Side-chain changes in a minibinder against a PHLOEM PROTEIN 2-LIKE A9-like protein

Our target was a PHLOEM PROTEIN 2-LIKE A9-like protein from Cyperoideae, a subfamily of sedges. The site spanned several strands and neighboring loops, rich in aromatic side chains with a few charged ones among them.

The target sequence: MSTSSSPSPHYKGSTQPNAEQHVHEKEGTVVIKPLALDIIWGKDSRYWHLDAEKNIAELVQVSWLEVNGSLGMKHLKPGTRYKLEFKVMLKPDAFGWNNSPVYIMVKPGKNSNYIWKNTDLSKIKEEQKSSTFTIPSGSFLEFAMTSSSDDDKLTFGLFEIWARKWKGGLVIKEVVISEVQ

The starting design, a helical minibinder of 65 residues: DAAMDREIASMTTAQLIQSYEQGIDRIHELIGEVDADPGNGELMEQVMKLFVRVRKLQGELERRQ

Predicted structure:
């Protein structure tokens, strides 16, 4: 769709009307596939390849890495402890991650503080490249929803917007939110 | 945020560029402090408020292209 209407601004995300069909819940675990995420620059194939058939998001290159997601209270129990994990892969030609850790963040309700961890993707070992791995590495991001309001939500994201350098070759497979026992 | 939107809309392009660069520099400084003080949620809130502002500044600069 090249010229039939005004082009979307480049900073707009990849949000789609049918995002909920890419959220799957089973036995206290929620899996959010990339087509349910709001990926800044995500509709511009110069920067991201959003593959609907494989339901993955491949980062070609950006200087502004911003991936946002949310999960409504129908999927979450107030007071329950959860962990959030991104399942990702690094392509063999991944670049730009040295000294630029990505931040994985959650805000478990509109009135909650952020909770976060970071990961230095440049330290992923060569034998793990082209395999799916979990970030944050070495630990996981835990939180609890304290709101009982039906209109509240978990918001979360993956960020690297301040190093001001090009980076690429990250593949996002899914986000997993599960109860901590 | 409505007030921030009005403020940004009223800025000159030169002011937008300066504020954008200052915002990025400030975020970079604060992220260093976040790294040194893990779990400081209030500090991260400051980072994220600046992040929202920087994104809006970038969007307005792009709109004026």
């Amino acid at each position: 769709m090249s010229t039939s209407s005004s082009p979307s601004p480049h900073y707009k995300g990849s949000t789609q009307p049918n995002a909920e069909q890419h959220v799957h819940e089973k036995e206290g675990t929620v899996v959010i596939k990339p087509l349910a995420l709001d990926i800044i620059w995500g509709k511009d194939s110069r920067y991201w390849h959003l593959d609907a058939e494989k339901n993955i998001a491949e980062l070609v290159q950006v200087s502004w890495l911003e991936v946002n997601g949310s999960l409504g209270m129908k999927h979450l129990k107030p007071g329950t402890r959860y962990k959030l994990e991104f399942k990702v892969m690094l392509k063999p030609d991944a670049f730009g991650w040295n000294n630029s850790p990505v931040y994985i963040m959650v805000k478990p309700g509109k009135n909650s503080n952020y909770i976060w961890k970071n990961t230095d993707l440049s330290k992923i070992k060569e034998e793990q490249k082209s395999s799916t791995f979990t970030i944050p590495s070495g630990s996981f991001l835990e939180f609890a929803m304290t709101s009982s309001s039906d209109d509240d939500k978990l918001t979360f994201g993956l960020f690297e917007i301040w190093a001001r350098k090009w980076k690429g070759g990250l593949v996002i497979k899914e986000v997993v939110i599960s109860e901590v026992q | 945020d409505a007030a921030m939107d009005r403020e940004i809309a009223s800025m000159t392009t030169a002011q937008l560029i300066q504020s954008y660069e200052q915002g990025i520099d400030r975020i970079h400084e604060l992220i260093g402090e976040v790294d040194a003080d893990p779990g400081n949620g209030e500090l991260m809130e400051q980072v994220m408020k600046l992040f929202v502002r920087v994104r809006k500044l970038q969007g307005e600069l792009e709109r004026r292209q």

All structures and outcomes here came from prediction rather than measurement, and real binding may differ.

At the start, the binder's second helix lay against the target's Tyr103, Trp116, Trp162 and Arg164, while its third ran from the target's Tyr114 past Phe159, Glu66 and Trp64 to His10. Each step changed the best binder so far, the working design, and was compared with it.

1. Changing methionine 48 to tyrosine, in the third helix, was disfavored by the calculation. The methionine had nestled against the target's Met105, Tyr114 and Phe159. The variant could not be placed reliably, so a poor fit for the rigid, hydroxyl-bearing ring was only an inference. The starting design stayed.

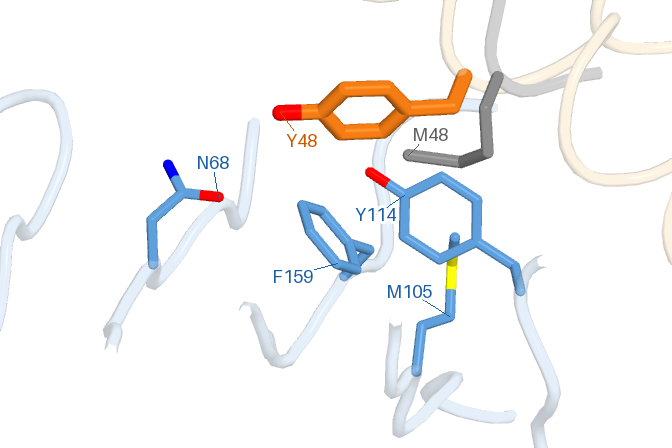
Methionine 48 to tyrosine, with the old side chain gray, the new one orange, and target residues including Met105, Tyr114 and Phe159 blue. Here and below, any dashes link polar atoms that lie close in one sampled model; only those that persist from model to model count as bonds in the text.

2. Glutamate 45 to leucine with arginine 55 to methionine, both in the third helix, was strongly disfavored. The original residues had formed salt bridges to the target's Lys107 and Glu66, respectively. Neutral replacements could form neither, a plausible cause, though the pose was uncertain and the two effects could not be separated.

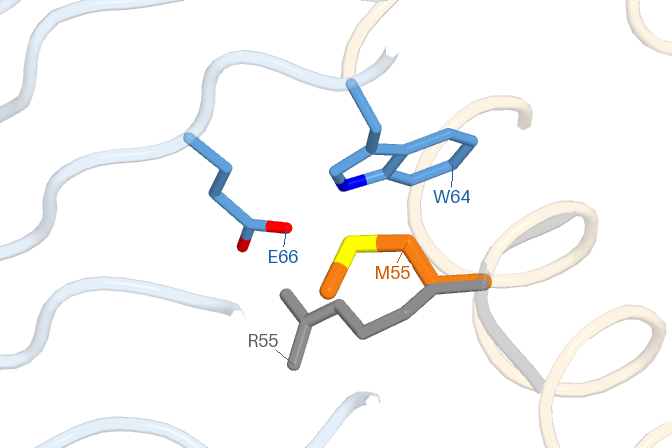
Arginine 55 to methionine, laid onto the earlier pose, beside target Trp64 and Glu66.

3. Tyrosine 20 to arginine with phenylalanine 51 to arginine was strongly favored and became the working design. Position 20, in the second helix, made no lasting contact either way. In the third helix, Arg51 kept the phenylalanine's contacts with the target's Trp64, Glu66, Phe159 and Ile161 and added a salt bridge to Glu66. Its long stem and charged tip probably suited this mixed patch, although the step did not isolate it. The binder's Arg55 also gained a hydrogen bond to the target's backbone at Tyr11.

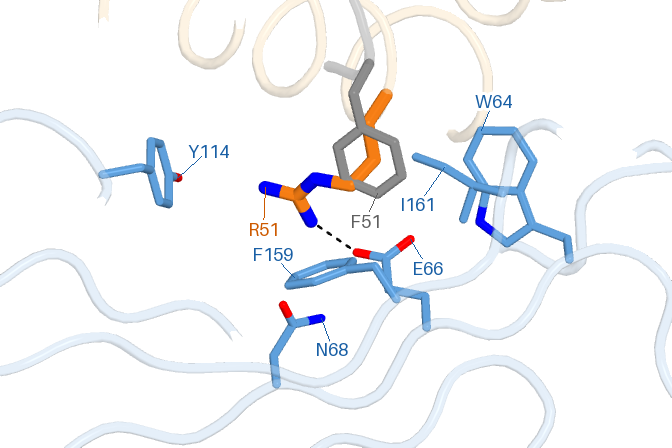
Phenylalanine 51 to arginine among target Trp64, Glu66, Phe159 and Ile161.

4. Aspartate 35 to methionine with methionine 48 to phenylalanine was disfavored. Position 35, in the second helix, gave up its hydrogen bond to the target's Tyr103 and merely grazed the surface, while the binder's Phe48 kept the methionine's partners. The binder's Glu45 also lost its salt bridge to the target's Lys107. Either change could have been responsible.

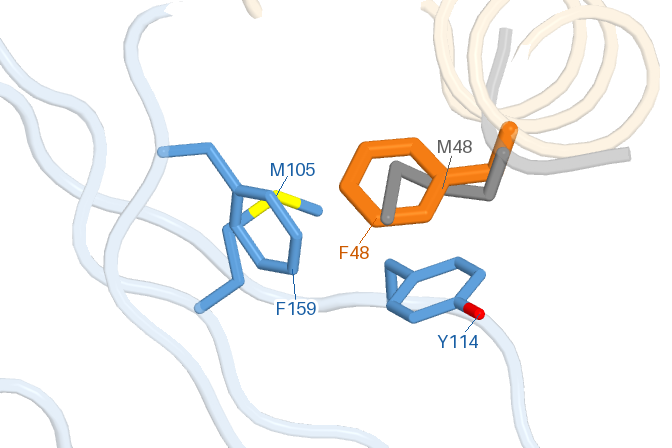
Methionine 48 to phenylalanine beside target Met105, Tyr114 and Phe159.

5. Methionine 44 to isoleucine and arginine 51 to phenylalanine came next, and the calculation strongly disfavored the pair. In the third helix, Ile44 still touched the target's Tyr114 and Trp116 but no longer Tyr103 or Met105. Position 51 lost its salt bridge to the target's Glu66, and the binder shifted. The missing charge may have mattered, but it was one of several differences.

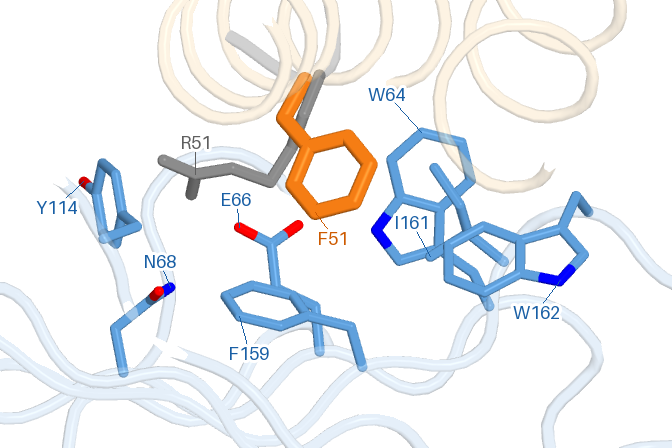
Arginine 51 to phenylalanine with target Glu66, Phe159, Ile161 and Trp162.

6. Isoleucine 24 to glutamate with aspartate 35 to leucine was neither favored nor disfavored, and was not kept. In the second helix, Glu24 formed a hydrogen bond to the target's Tyr11 and a salt bridge to its Arg164. However, the binder's Glu21 lost its own bridge to that arginine, and position 35 lost its hydrogen bond to the target's Tyr103. Gains and losses apparently balanced.

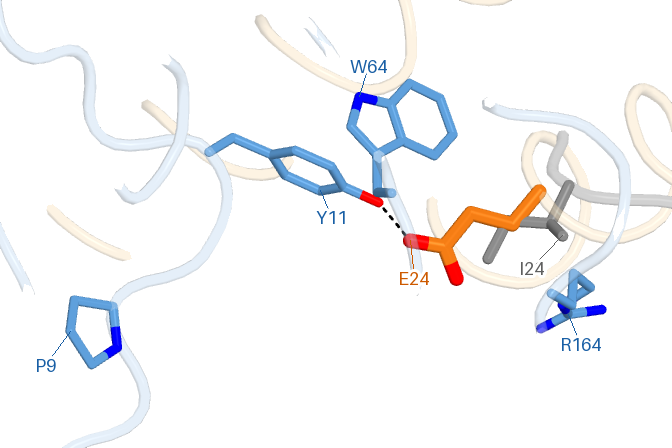
Isoleucine 24 to glutamate near target Tyr11, Trp64 and Arg164.

7. Glycine 41 to serine, methionine 44 to valine and arginine 51 to leucine were together favored and carried forward. Early in the third helix, Ser41 hydrogen-bonded to the target's Asn113, which the glycine had only brushed. The smaller residues at 44 and 51 rested on the target's Tyr114 and Phe159, respectively. The binder moved, bringing its Ile24 and His28 against the target's Trp162. These gains may have outweighed the lost salt bridge at 51, but no single change could take the credit.

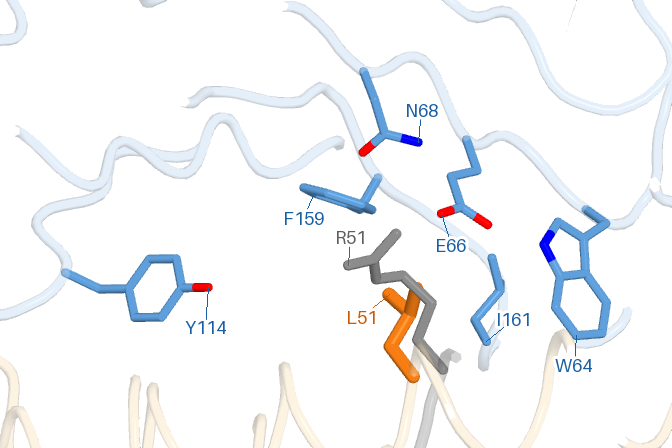
Arginine 51 to leucine among target Trp64, Glu66, Phe159 and Ile161.

8. Leucine 51 to arginine, on its own, was favored by the calculation and joined the working design. The arginine restored the salt bridge to the target's Glu66 and lay along Ile161 as well as Phe159. Here the benefit belonged to one residue, probably because it supplied both nonpolar contact and a complementary charge.

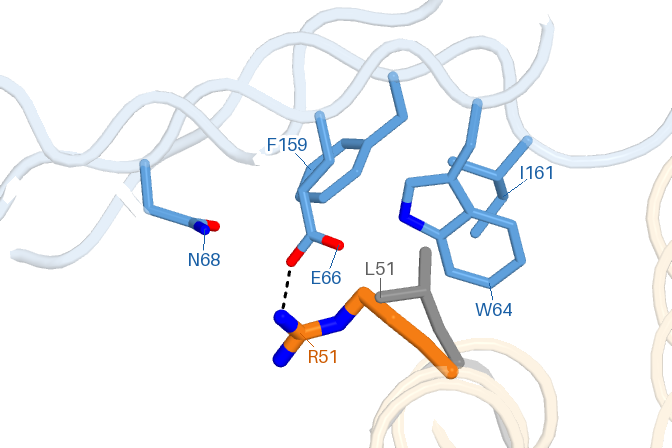
Leucine 51 to arginine beside target Glu66, Phe159 and Ile161.

9. Arginine 51 to phenylalanine with arginine 55 to lysine was strongly disfavored. The ring touched the target's Trp64, Glu66, Phe159 and Ile161 but offered no charge. The lysine kept a salt bridge to the target's Glu66 while losing contact with its Ile40. Aromatic packing and one remaining bridge seemed a poor substitute for the two arginines.

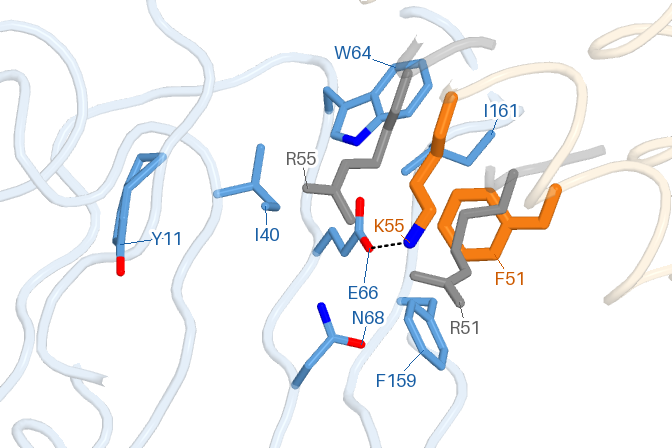
Arginine 51 to phenylalanine and arginine 55 to lysine with target Ile40, Trp64, Glu66 and Phe159.

10. Arginine 55 to tyrosine was disfavored. The tyrosine leaned on the target's Tyr11 and Ile40 but gave up the contact with Trp64 and the salt bridge to Glu66. This suggested that the target's glutamate was better served by a second positive partner, even with the binder's Arg51 present.

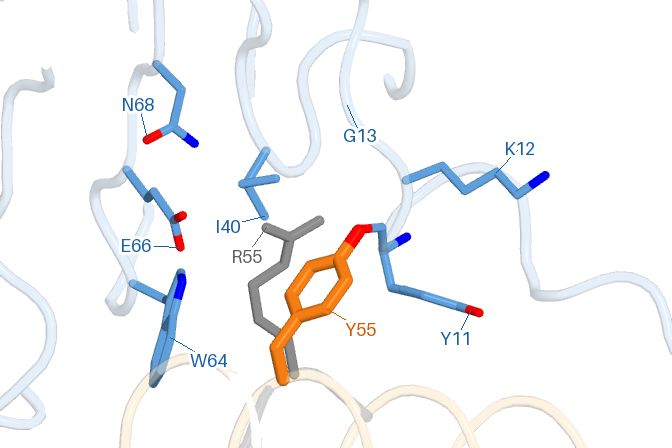
Arginine 55 to tyrosine near target Tyr11, Ile40, Trp64 and Glu66.

11. Isoleucine 27 to methionine with aspartate 35 to threonine, both in the second helix, was favored and gave a new working design. The longer, flexible methionine kept the target's Ile161 and Trp162 and also reached Trp64. Threonine preserved the hydrogen bond to the target's Tyr103 and added contact with Trp116, as suited a side chain bearing both a hydroxyl and a methyl group. Either or both could have helped.

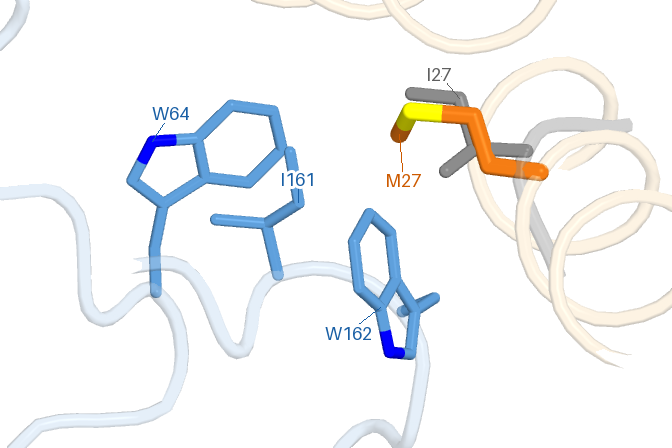
Isoleucine 27 to methionine beside target Trp64, Ile161 and Trp162.

12. Aspartate 25 to leucine, methionine 27 to glutamine and histidine 28 to methionine were strongly disfavored as a group. The binder's Asp25 had formed a salt bridge with the target's Arg164, and its His28 a hydrogen bond to the backbone of the target's Trp162. Both vanished, while the glutamine traded nonpolar packing for a hydrogen bond to that tryptophan. The binder repositioned, with its Met28 against the target's Met105, Tyr114 and Phe159, suggesting that the second helix had lost its anchorage.

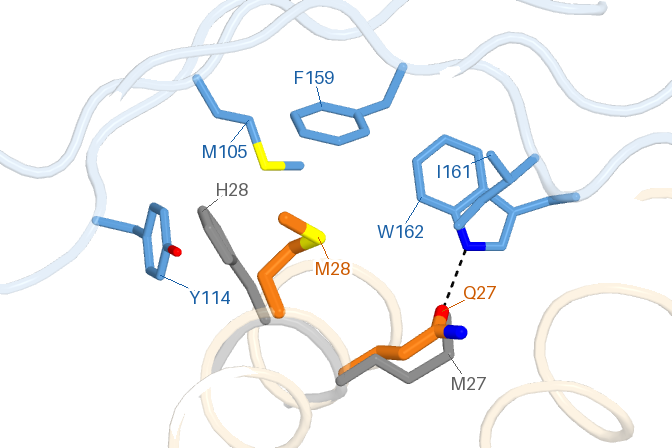
Methionine 27 to glutamine and histidine 28 to methionine, with the old binder laid onto the new pose, near target Met105, Tyr114, Phe159 and Trp162.

13. Glutamate 62 to tyrosine left the calculation essentially indifferent, and the glutamate stayed. Near the end of the third helix, the ring kept contact with the target's His10 and added Tyr11. The extra contact brought no evident benefit, perhaps because it lay at the edge of the interface.

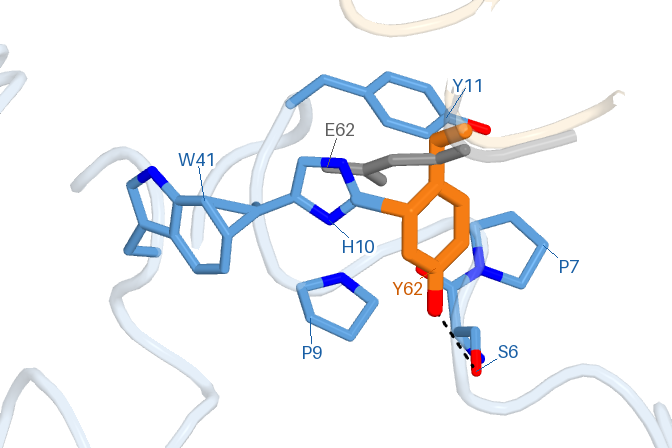
Glutamate 62 to tyrosine near target Pro9, His10, Tyr11 and Trp41.

14. Glutamate 45 to asparagine was neither favored nor disfavored, and was set aside. The glutamate had rested on the target's Tyr114, whereas asparagine only skimmed it and Asn113. With its earlier salt bridge already absent, this position seemed to contribute little.

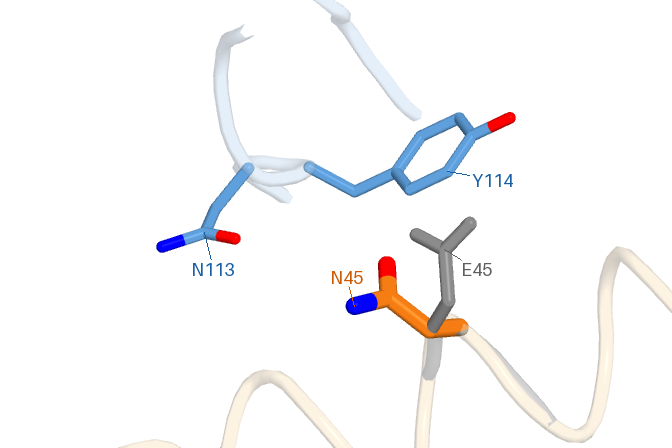
Glutamate 45 to asparagine beside target Asn113 and Tyr114.

15. Arginine 51 to tyrosine was strongly disfavored by the calculation. The tyrosine touched the same target residues, Glu66, Phe159 and Ile161, but replaced the salt bridge with a hydrogen bond. The binder's Arg55 and Arg63 also lost their hydrogen bonds to the target's Tyr11. A neutral hydroxyl on a stiff ring apparently could not stand in for a flexible, charged side chain.

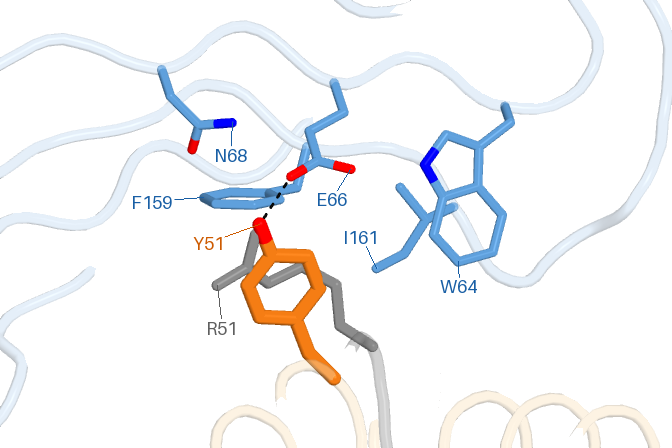
Arginine 51 to tyrosine among target Trp64, Glu66, Phe159 and Ile161.

The best design overall came from step 11 and was strongly favored over the start, with a confidently predicted interface. It carried Arg20, Met27, Thr35, Ser41, Val44 and Arg51.

Its sequence: DAAMDREIASMTTAQLIQSREQGIDRMHELIGEVTADPGNSELVEQVMKLRVRVRKLQGELERRQ

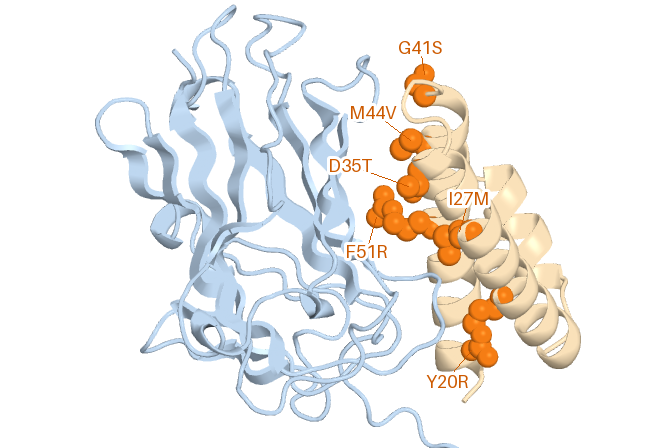
The final complex, with the target pale blue, the binder pale orange, and side chains that differ from the start as orange spheres.

So what did this target want from a binder? Most clearly, the predictions favored arginines at binder positions 51 and 55, both pairing with the target's Glu66 while lying against its hydrophobic neighbors. Around them, the favored design set nonpolar side chains at 24, 27 and 31 against the target's Trp162, and at 44 and 48 against its Met105 and Tyr114. Its polar contacts included acids at 21 and 25 for the target's Arg164, histidine at 28 for the Trp162 backbone, and threonine at 35 for Tyr103, though none of these was tested alone.

The predictions went against aromatic rings at 51, tyrosine at 48 or 55, and the joint replacement tried at 25, 27 and 28, while the single changes at 45 and 62 mattered little. On this aromatic surface, they favored flexible side chains and matched charges over additional rings.